The target was a response regulator transcription factor from an unclassified Nostoc, possibly just one domain of it.

Target sequence: MRILLIEDEEILASVLLKSLTKQHYVVDVVQDGQMGWEYTQSTNDDLLLIDVGLPKLDGITLCQRLRSGGCFTPILLMTAKDGSRERIQGLDAGADDYLIKPLDLEELQARIRALIRRGDRPCTPIHPASPKIARRRGNFKVPLLWERDLG

Starting minibinder sequence: PSEAERRAAVRRALMLMQLVLQLIRRRHEAGGANDPQARRDDQELIDMFARRAAQLEPEDAREVMAMFRRRLRAILQ

The two are predicted to dock like this:
Amino acid sequence: MRILLIEDEEILASVLLKSLTKQHYVVDVVQDGQMGWEYTQSTNDDLLLIDVGLPKLDGITLCQRLRSGGCFTPILLMTAKDGSRERIQGLDAGADDYLIKPLDLEELQARIRALIRRGDRPCTPIHPASPKIARRRGNFKVPLLWERDLG
Amino acid sequence: PSEAERRAAVRRALMLMQLVLQLIRRRHEAGGANDPQARRDDQELIDMFARRAAQLEPEDAREVMAMFRRRLRAILQ
């Protein structure tokens, strides 16, 4: 099971990496939303663990772009804000669940297990969730019309 | 830095402290004190946290590190 962790806070990323690796996940870590967007174009992950407060491209906007681009990979947001408005914004952007900081590692792992368990064959390449793989083998261009319609 | 920025930095450090201590405590309770790799991993997190706390204002850094060392000692006995 593969997790992409998108988190710019080094200590938080290190704690999460060590905790999830002990649970036998393969974890890739990227440190900003733009890098997270780019990695999802070339990876086939079973879950995206996304901090809302990312540099360059915030986690809510990243989530919106992923869903608009046809990515259906389960998304768990990590947020510092516990307002119902912020929760609604994250879910409306296409997140499947959220977790409020400060994090509880047991709760995080339980939510990850629940999201991966509900995902139908998340490693199946028939979904457009991996645009580089599902859409263009050997050519990684994205149609310009597609980008405008997502805007 | 503004007073609001200073308080926010301390709050972030305390949230990171809680996570670091959670992970170390779980490993220690699982017998990680006898695992050299777990000890190296824990020491890495301790060093990373100390470096982050050093970025706080000096008085805040001293208070945060005093709390961290006290809680860490309680975990490790």

Every structure and binding outcome described here was predicted computationally, and none was measured.

## Step 1: positions 22 and 52

When p.Gln22Glu and p.Arg52Tyr were applied to the starting binder, predicted binding weakened. Gln22, in helix 1, had hydrogen-bonded to the backbone of target Leu103 and Leu105, whereas glutamate only grazed Leu105. In helix 2, Tyr52 still lay against target Ile11 but lacked arginine's salt bridge to target Glu9. Binder Leu19 also lost target Val15. Either substitution could have been responsible.

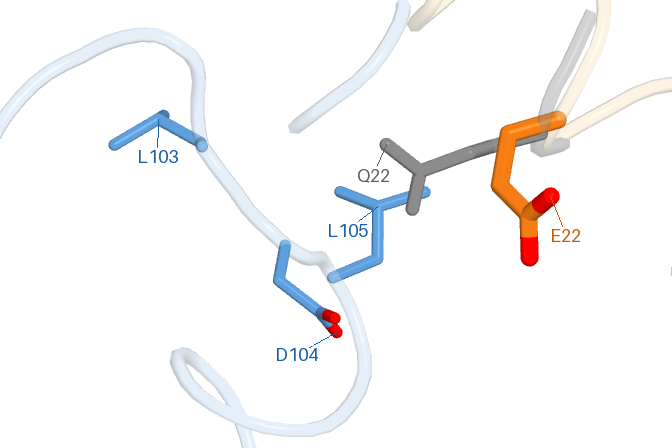
The p.Gln22Glu site beside target Leu103, Asp104 and Leu105, with the old side chain gray, the new one orange and target residues blue. Dashes in these pictures mark polar contacts in a single prediction; the text counts only contacts that most of the models share.

## Step 2: position 49

In the model, p.Phe49Val appeared to leave the binder far worse at binding than the parent. Phe49, in helix 2, had rested against target Ile11, and with valine no reliable complex emerged. The smaller side chain may have left a gap, or its β-branching may have unsettled the helix.

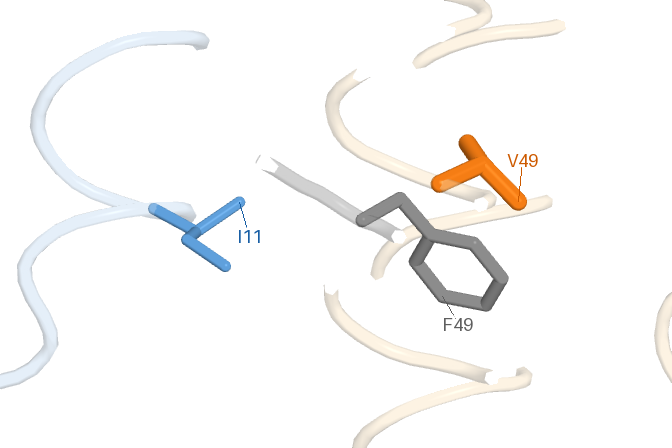
The p.Phe49Val substitution near target Ile11.

## Step 3: position 19

Introduced into helix 1, p.Leu19Ile was a large setback for predicted binding. Leu19 had nestled among target Leu12, Val15 and Leu105, but the variant could not be placed with confidence. Isoleucine is as large and as hydrophobic as leucine, so its branch close to the backbone was the likely problem.

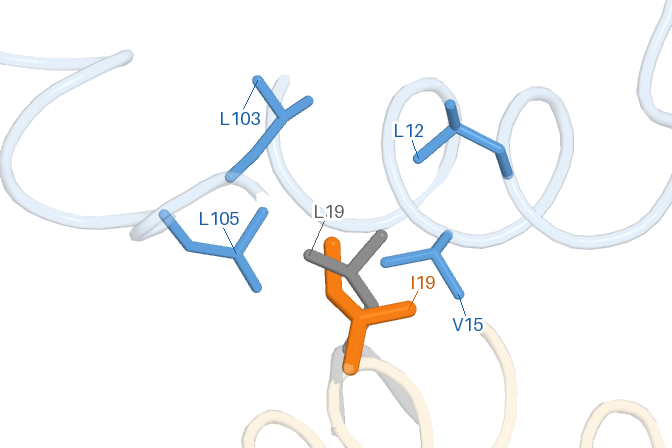
The p.Leu19Ile substitution among target Leu12, Val15, Leu103 and Leu105.

## Step 4: position 41

The model suggested that p.Asp41Lys left affinity far lower than before. Asp41, in helix 2, had formed a salt bridge with target Lys18. The variant had no dependable binding mode, plausibly because the two lysines repelled each other.

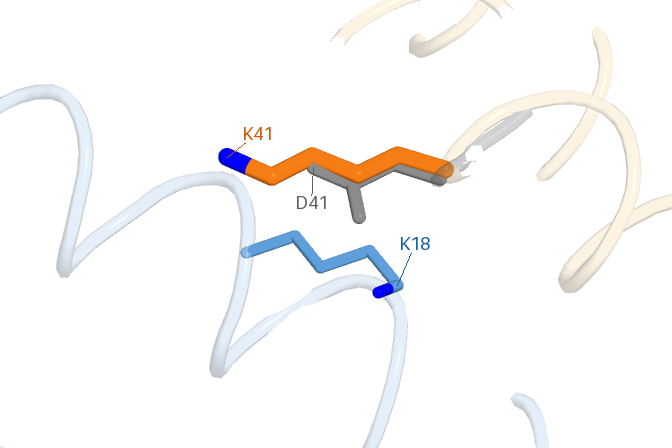
The p.Asp41Lys variant laid onto the parent's pose, near target Lys18.

## Step 5: position 52

When p.Arg52Glu was applied, predicted binding weakened sharply, and the binder's placement became uncertain. Arg52 had paired with target Glu9 and covered target Ile11. Glutamate presumably turned that attraction into repulsion, in a stretch of the target that also carries Glu10.

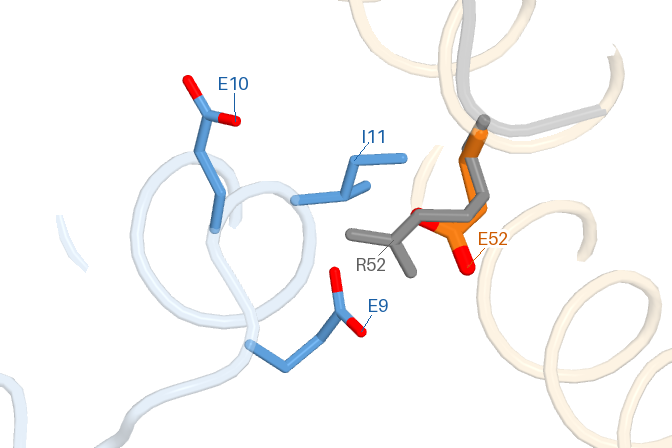
The p.Arg52Glu variant laid onto the parent's pose, near target Glu9, Glu10 and Ile11.

## Step 6: positions 45 and 52

Together, p.Leu45Ile and p.Arg52Glu appeared to leave the modelled binder worse at binding than the parent. In helix 2, Ile45 kept leucine's contacts with target Val15 and Lys18 and added Ser14. Glu52 touched target Ile11 but had no bridge to Glu9. The drop was smaller than with p.Arg52Glu alone, a difference the contacts did not clearly explain.

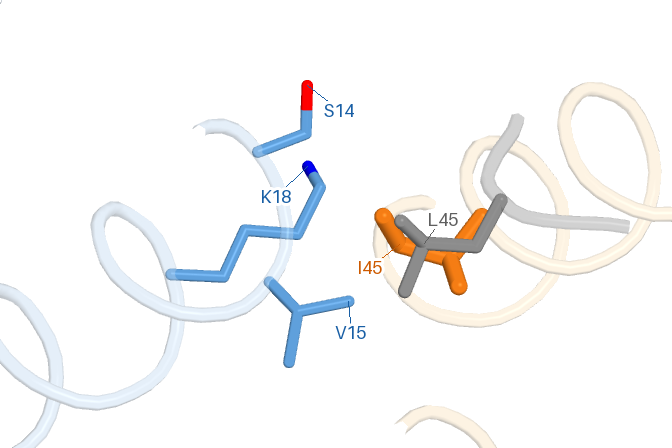
The p.Leu45Ile substitution beside target Ser14, Val15 and Lys18.

## Step 7: positions 22 and 52

The combination of p.Gln22Ser and p.Arg52His was a major setback for predicted binding, and no trustworthy complex was obtained. Serine was probably too short for glutamine's hydrogen bonds to the target backbone, and histidine, mostly uncharged, was a poor partner for target Glu9. Their effects could not be separated.

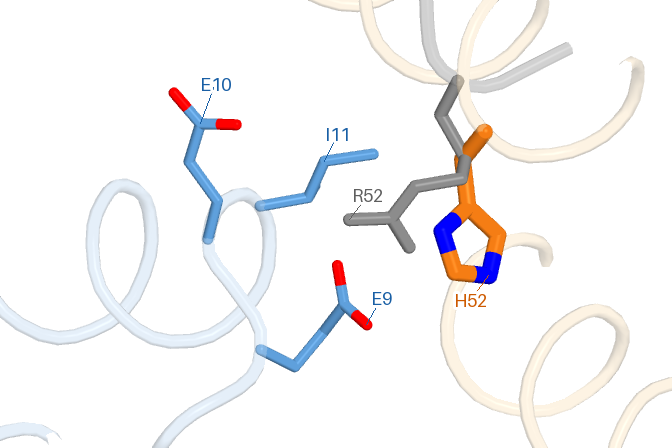
The p.Arg52His substitution near target Glu9, Glu10 and Ile11.

## Step 8: positions 15 and 45

The model suggested that p.Met15Arg with p.Leu45Asn left affinity much lower, with no well-defined arrangement on the target. Met15, in helix 1, had lain against target Lys101 and Pro102, and Leu45 against target Val15 and Lys18. A positive charge near Lys101, a small polar group against Val15, or both may have been to blame.

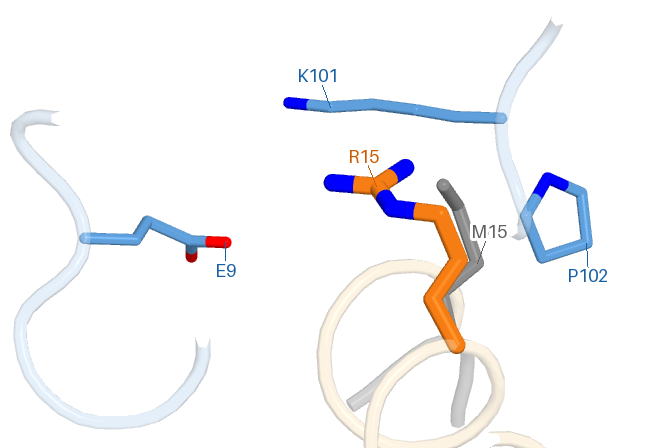
The p.Met15Arg substitution near target Glu9, Lys101 and Pro102.

## Step 9: position 27

When p.Arg27Gln was applied, predicted binding strengthened, and the variant became the parent. Arg27, in helix 1, had only brushed target Lys18, and Gln27 only brushed target Lys22, so removing a positive charge near these lysines may have mattered more than direct contact. Binder Gln22 exchanged its hydrogen bond to the target Leu103 backbone for one to Asp104, and binder Arg26 settled against target Leu105.

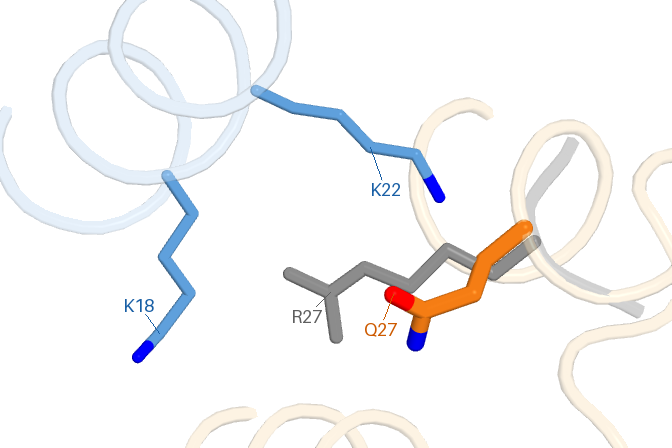
The p.Arg27Gln substitution near target Lys18 and Lys22.

## Step 10: position 16

In the model, p.Leu16Ile appeared to make the binder far worse at binding. Leu16, in helix 1, had touched target Glu9, Ile11 and Leu12, and isoleucine lost Leu12. Binder Val20 and Phe49 gained contact with target Ile11, Gln22 left target Asp104 for the Leu103 backbone, and Leu45 lost target Ser14. These scattered changes suggested that the β-branched residue had shifted how the helices sat.

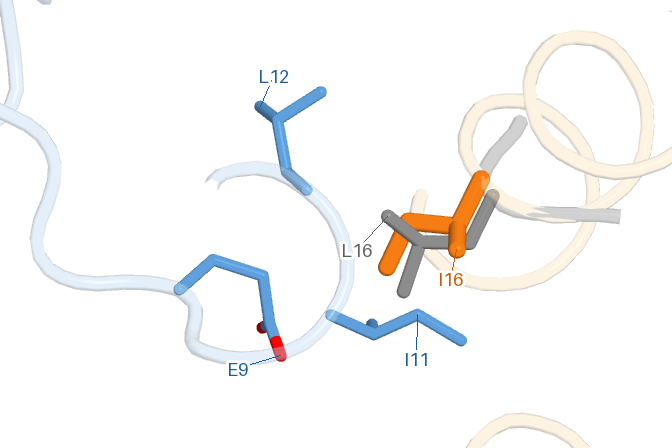
The p.Leu16Ile substitution beside target Glu9, Ile11 and Leu12.

## Step 11: position 19

Introduced into this binder, p.Leu19Gln was an improvement for predicted binding and was carried forward. Leucine had contacted target Leu12, Val15, Leu103 and Leu105. Glutamine traded Leu105 for Pro102 and added a hydrogen bond to the Leu103 backbone. Binder Gln22 also regained its bond to that backbone, though its bond to target Asp104 and that of binder Arg26 to target Gln109 were lost. Unlike isoleucine, glutamine apparently offered both a slim stem for the hydrophobic patch and a polar tip for the loop beside it.

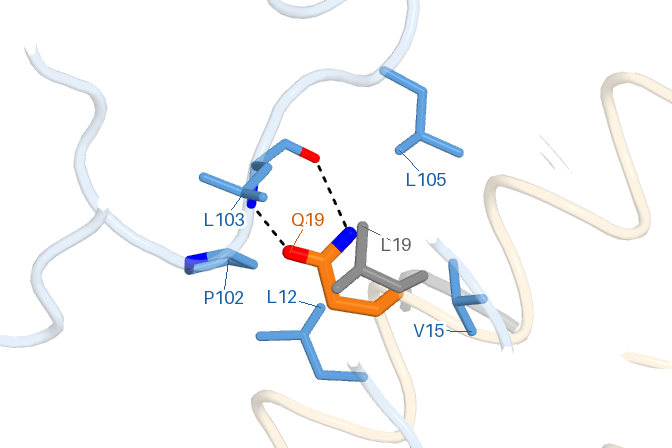
The p.Leu19Gln substitution among target Leu12, Val15, Pro102, Leu103 and Leu105.

## Step 12: positions 19 and 45

The model suggested that p.Gln19His with p.Leu45Gln left affinity lower than the parent's. His19 reproduced glutamine's contacts, including the backbone hydrogen bond. Gln45 hydrogen-bonded to target Ser14 and stayed against Lys18, but lost Val15. Binder Gln22 and Leu23 also drew away from target Asp104 and Leu105, respectively. Lost hydrophobic cover was a plausible cause, though neither substitution was tested alone.

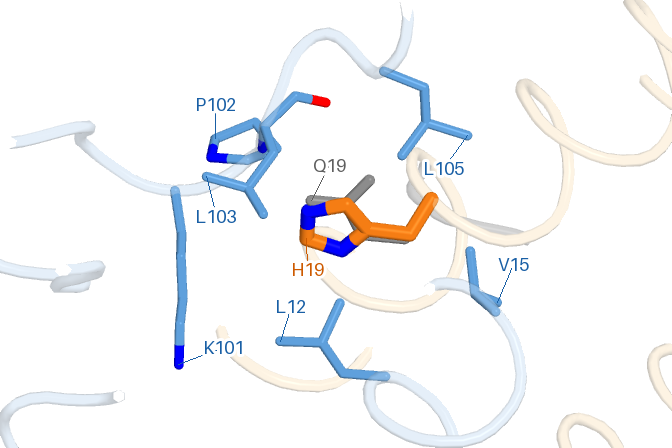
The p.Gln19His substitution among target Leu12, Val15, Pro102 and Leu103.

## Step 13: position 18

When p.Gln18His was applied, predicted binding stayed about the same, and the parent was retained. Both side chains rested against target Pro102 from helix 1, suggesting that this contact did not depend on a particular shape.

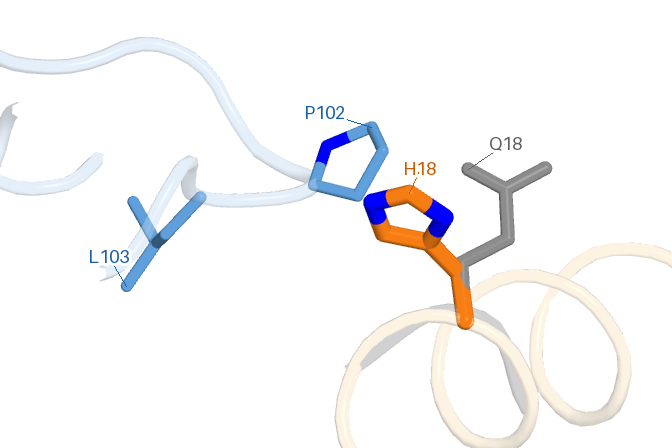
The p.Gln18His substitution near target Pro102 and Leu103.

## Step 14: position 41

In the model, p.Asp41Glu left the binder neither clearly better nor worse at binding, and it was not kept. Glutamate still touched target Lys18 but lost the salt bridge. Alongside step 4, this suggested that the sign of the charge mattered more than the exact pairing.

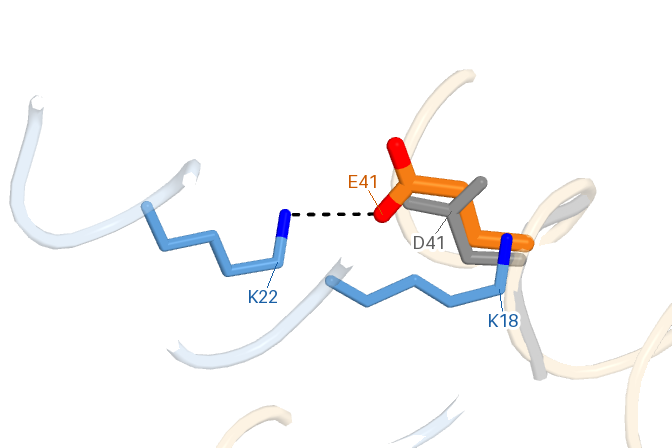
The p.Asp41Glu substitution near target Lys18 and Lys22.

## Step 15: positions 12 and 23

Introduced together into helix 1, p.Arg12Lys and p.Leu23Phe were an improvement for predicted binding, and both entered the parent. Arg12 had made no lasting contact, whereas Lys12 formed a salt bridge with target Glu9. Phe23 met the same target residues as leucine (Val15, Lys18, Ser19 and Leu105), perhaps covering them more fully. The gain could not be assigned to either alone.

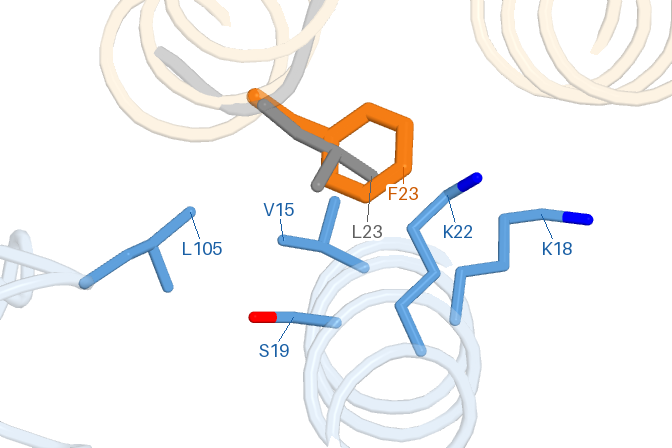
The p.Leu23Phe substitution among target Val15, Lys18, Ser19 and Leu105.

## Step 16: position 23

The model suggested that p.Phe23Tyr left affinity roughly where it was, so phenylalanine stayed. Tyrosine kept the same target neighbours, and its hydroxyl seemed to be accommodated without finding a hydrogen-bond partner on the target.

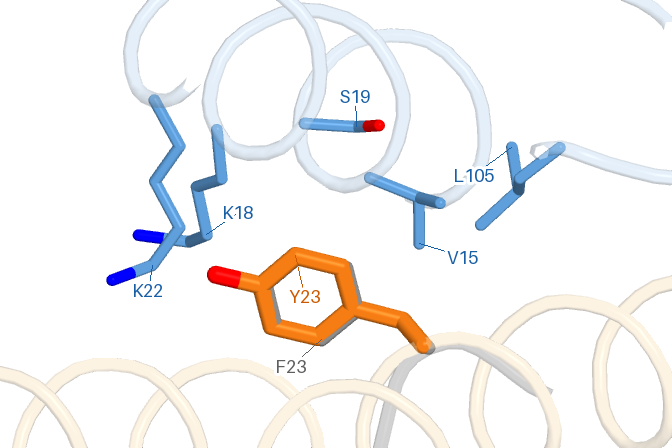
The p.Phe23Tyr substitution among target Val15, Lys18, Ser19 and Leu105.

## Step 17: positions 44 and 52

When p.Glu44Ile and p.Arg52Ile were applied, predicted binding weakened. Glu44, in helix 2, had formed a salt bridge with target Lys18, while Ile44 made no consistent contact. Ile52 kept target Ile11 but lost the bridge to Glu9. Binder Val20 and Phe49 moved onto target Ile11, and Leu45 lost target Ser14. The added hydrophobic contact apparently did not make up for the missing charge pairs.

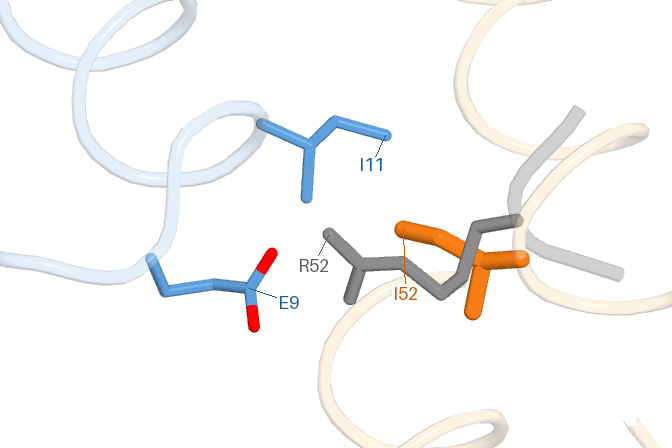
The p.Arg52Ile substitution near target Glu9 and Ile11.

## Resulting design

The best design came from step 15 and carried p.Arg12Lys, p.Leu19Gln, p.Leu23Phe and p.Arg27Gln. It was predicted to bind far better than the starting binder, with a confidently modelled interface.

Final sequence: PSEAERRAAVRKALMLMQQVLQFIRRQHEAGGANDPQARRDDQELIDMFARRAAQLEPEDAREVMAMFRRRLRAILQ

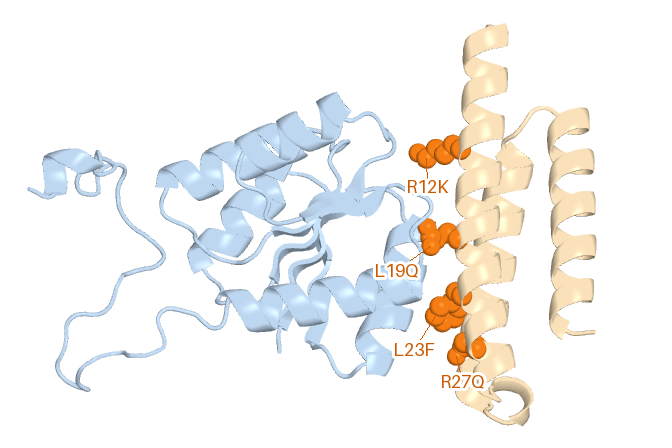
The whole final complex, with the target pale blue, the binder pale orange and the side chains that differ from the start as orange spheres.

## What the predictions favored

The predictions favored hydrophobic cover for target Ile11, Val15, Pro102 and Leu105, supplied by binder Met15, Leu16, Leu45, Met48 and an aromatic ring at 23. Next to this, glutamines at binder positions 19 and 22 bonded to the backbone of target Leu103 and Leu105.

Around that core, they favored complementary charges. Binder Lys12 and Arg52 paired with target Glu9, Arg26 with target Glu106, and Asp41 and Glu44 with target Lys18. Neutral Gln27 suited the nearby target lysines and, in the final model, hydrogen-bonded to Lys22. Binder positions 18, 23 and 41 tolerated histidine, tyrosine and glutamate, respectively.

The predictions disfavored charge reversal at binder position 41 or 52, isoleucine at 16 or 19, and valine at 49, even though Phe49 made no steady target contact in the final model. Replacing binder Met15, Gln22 or Glu44, or making position 45 polar, also looked unfavorable, but that evidence came only from paired substitutions.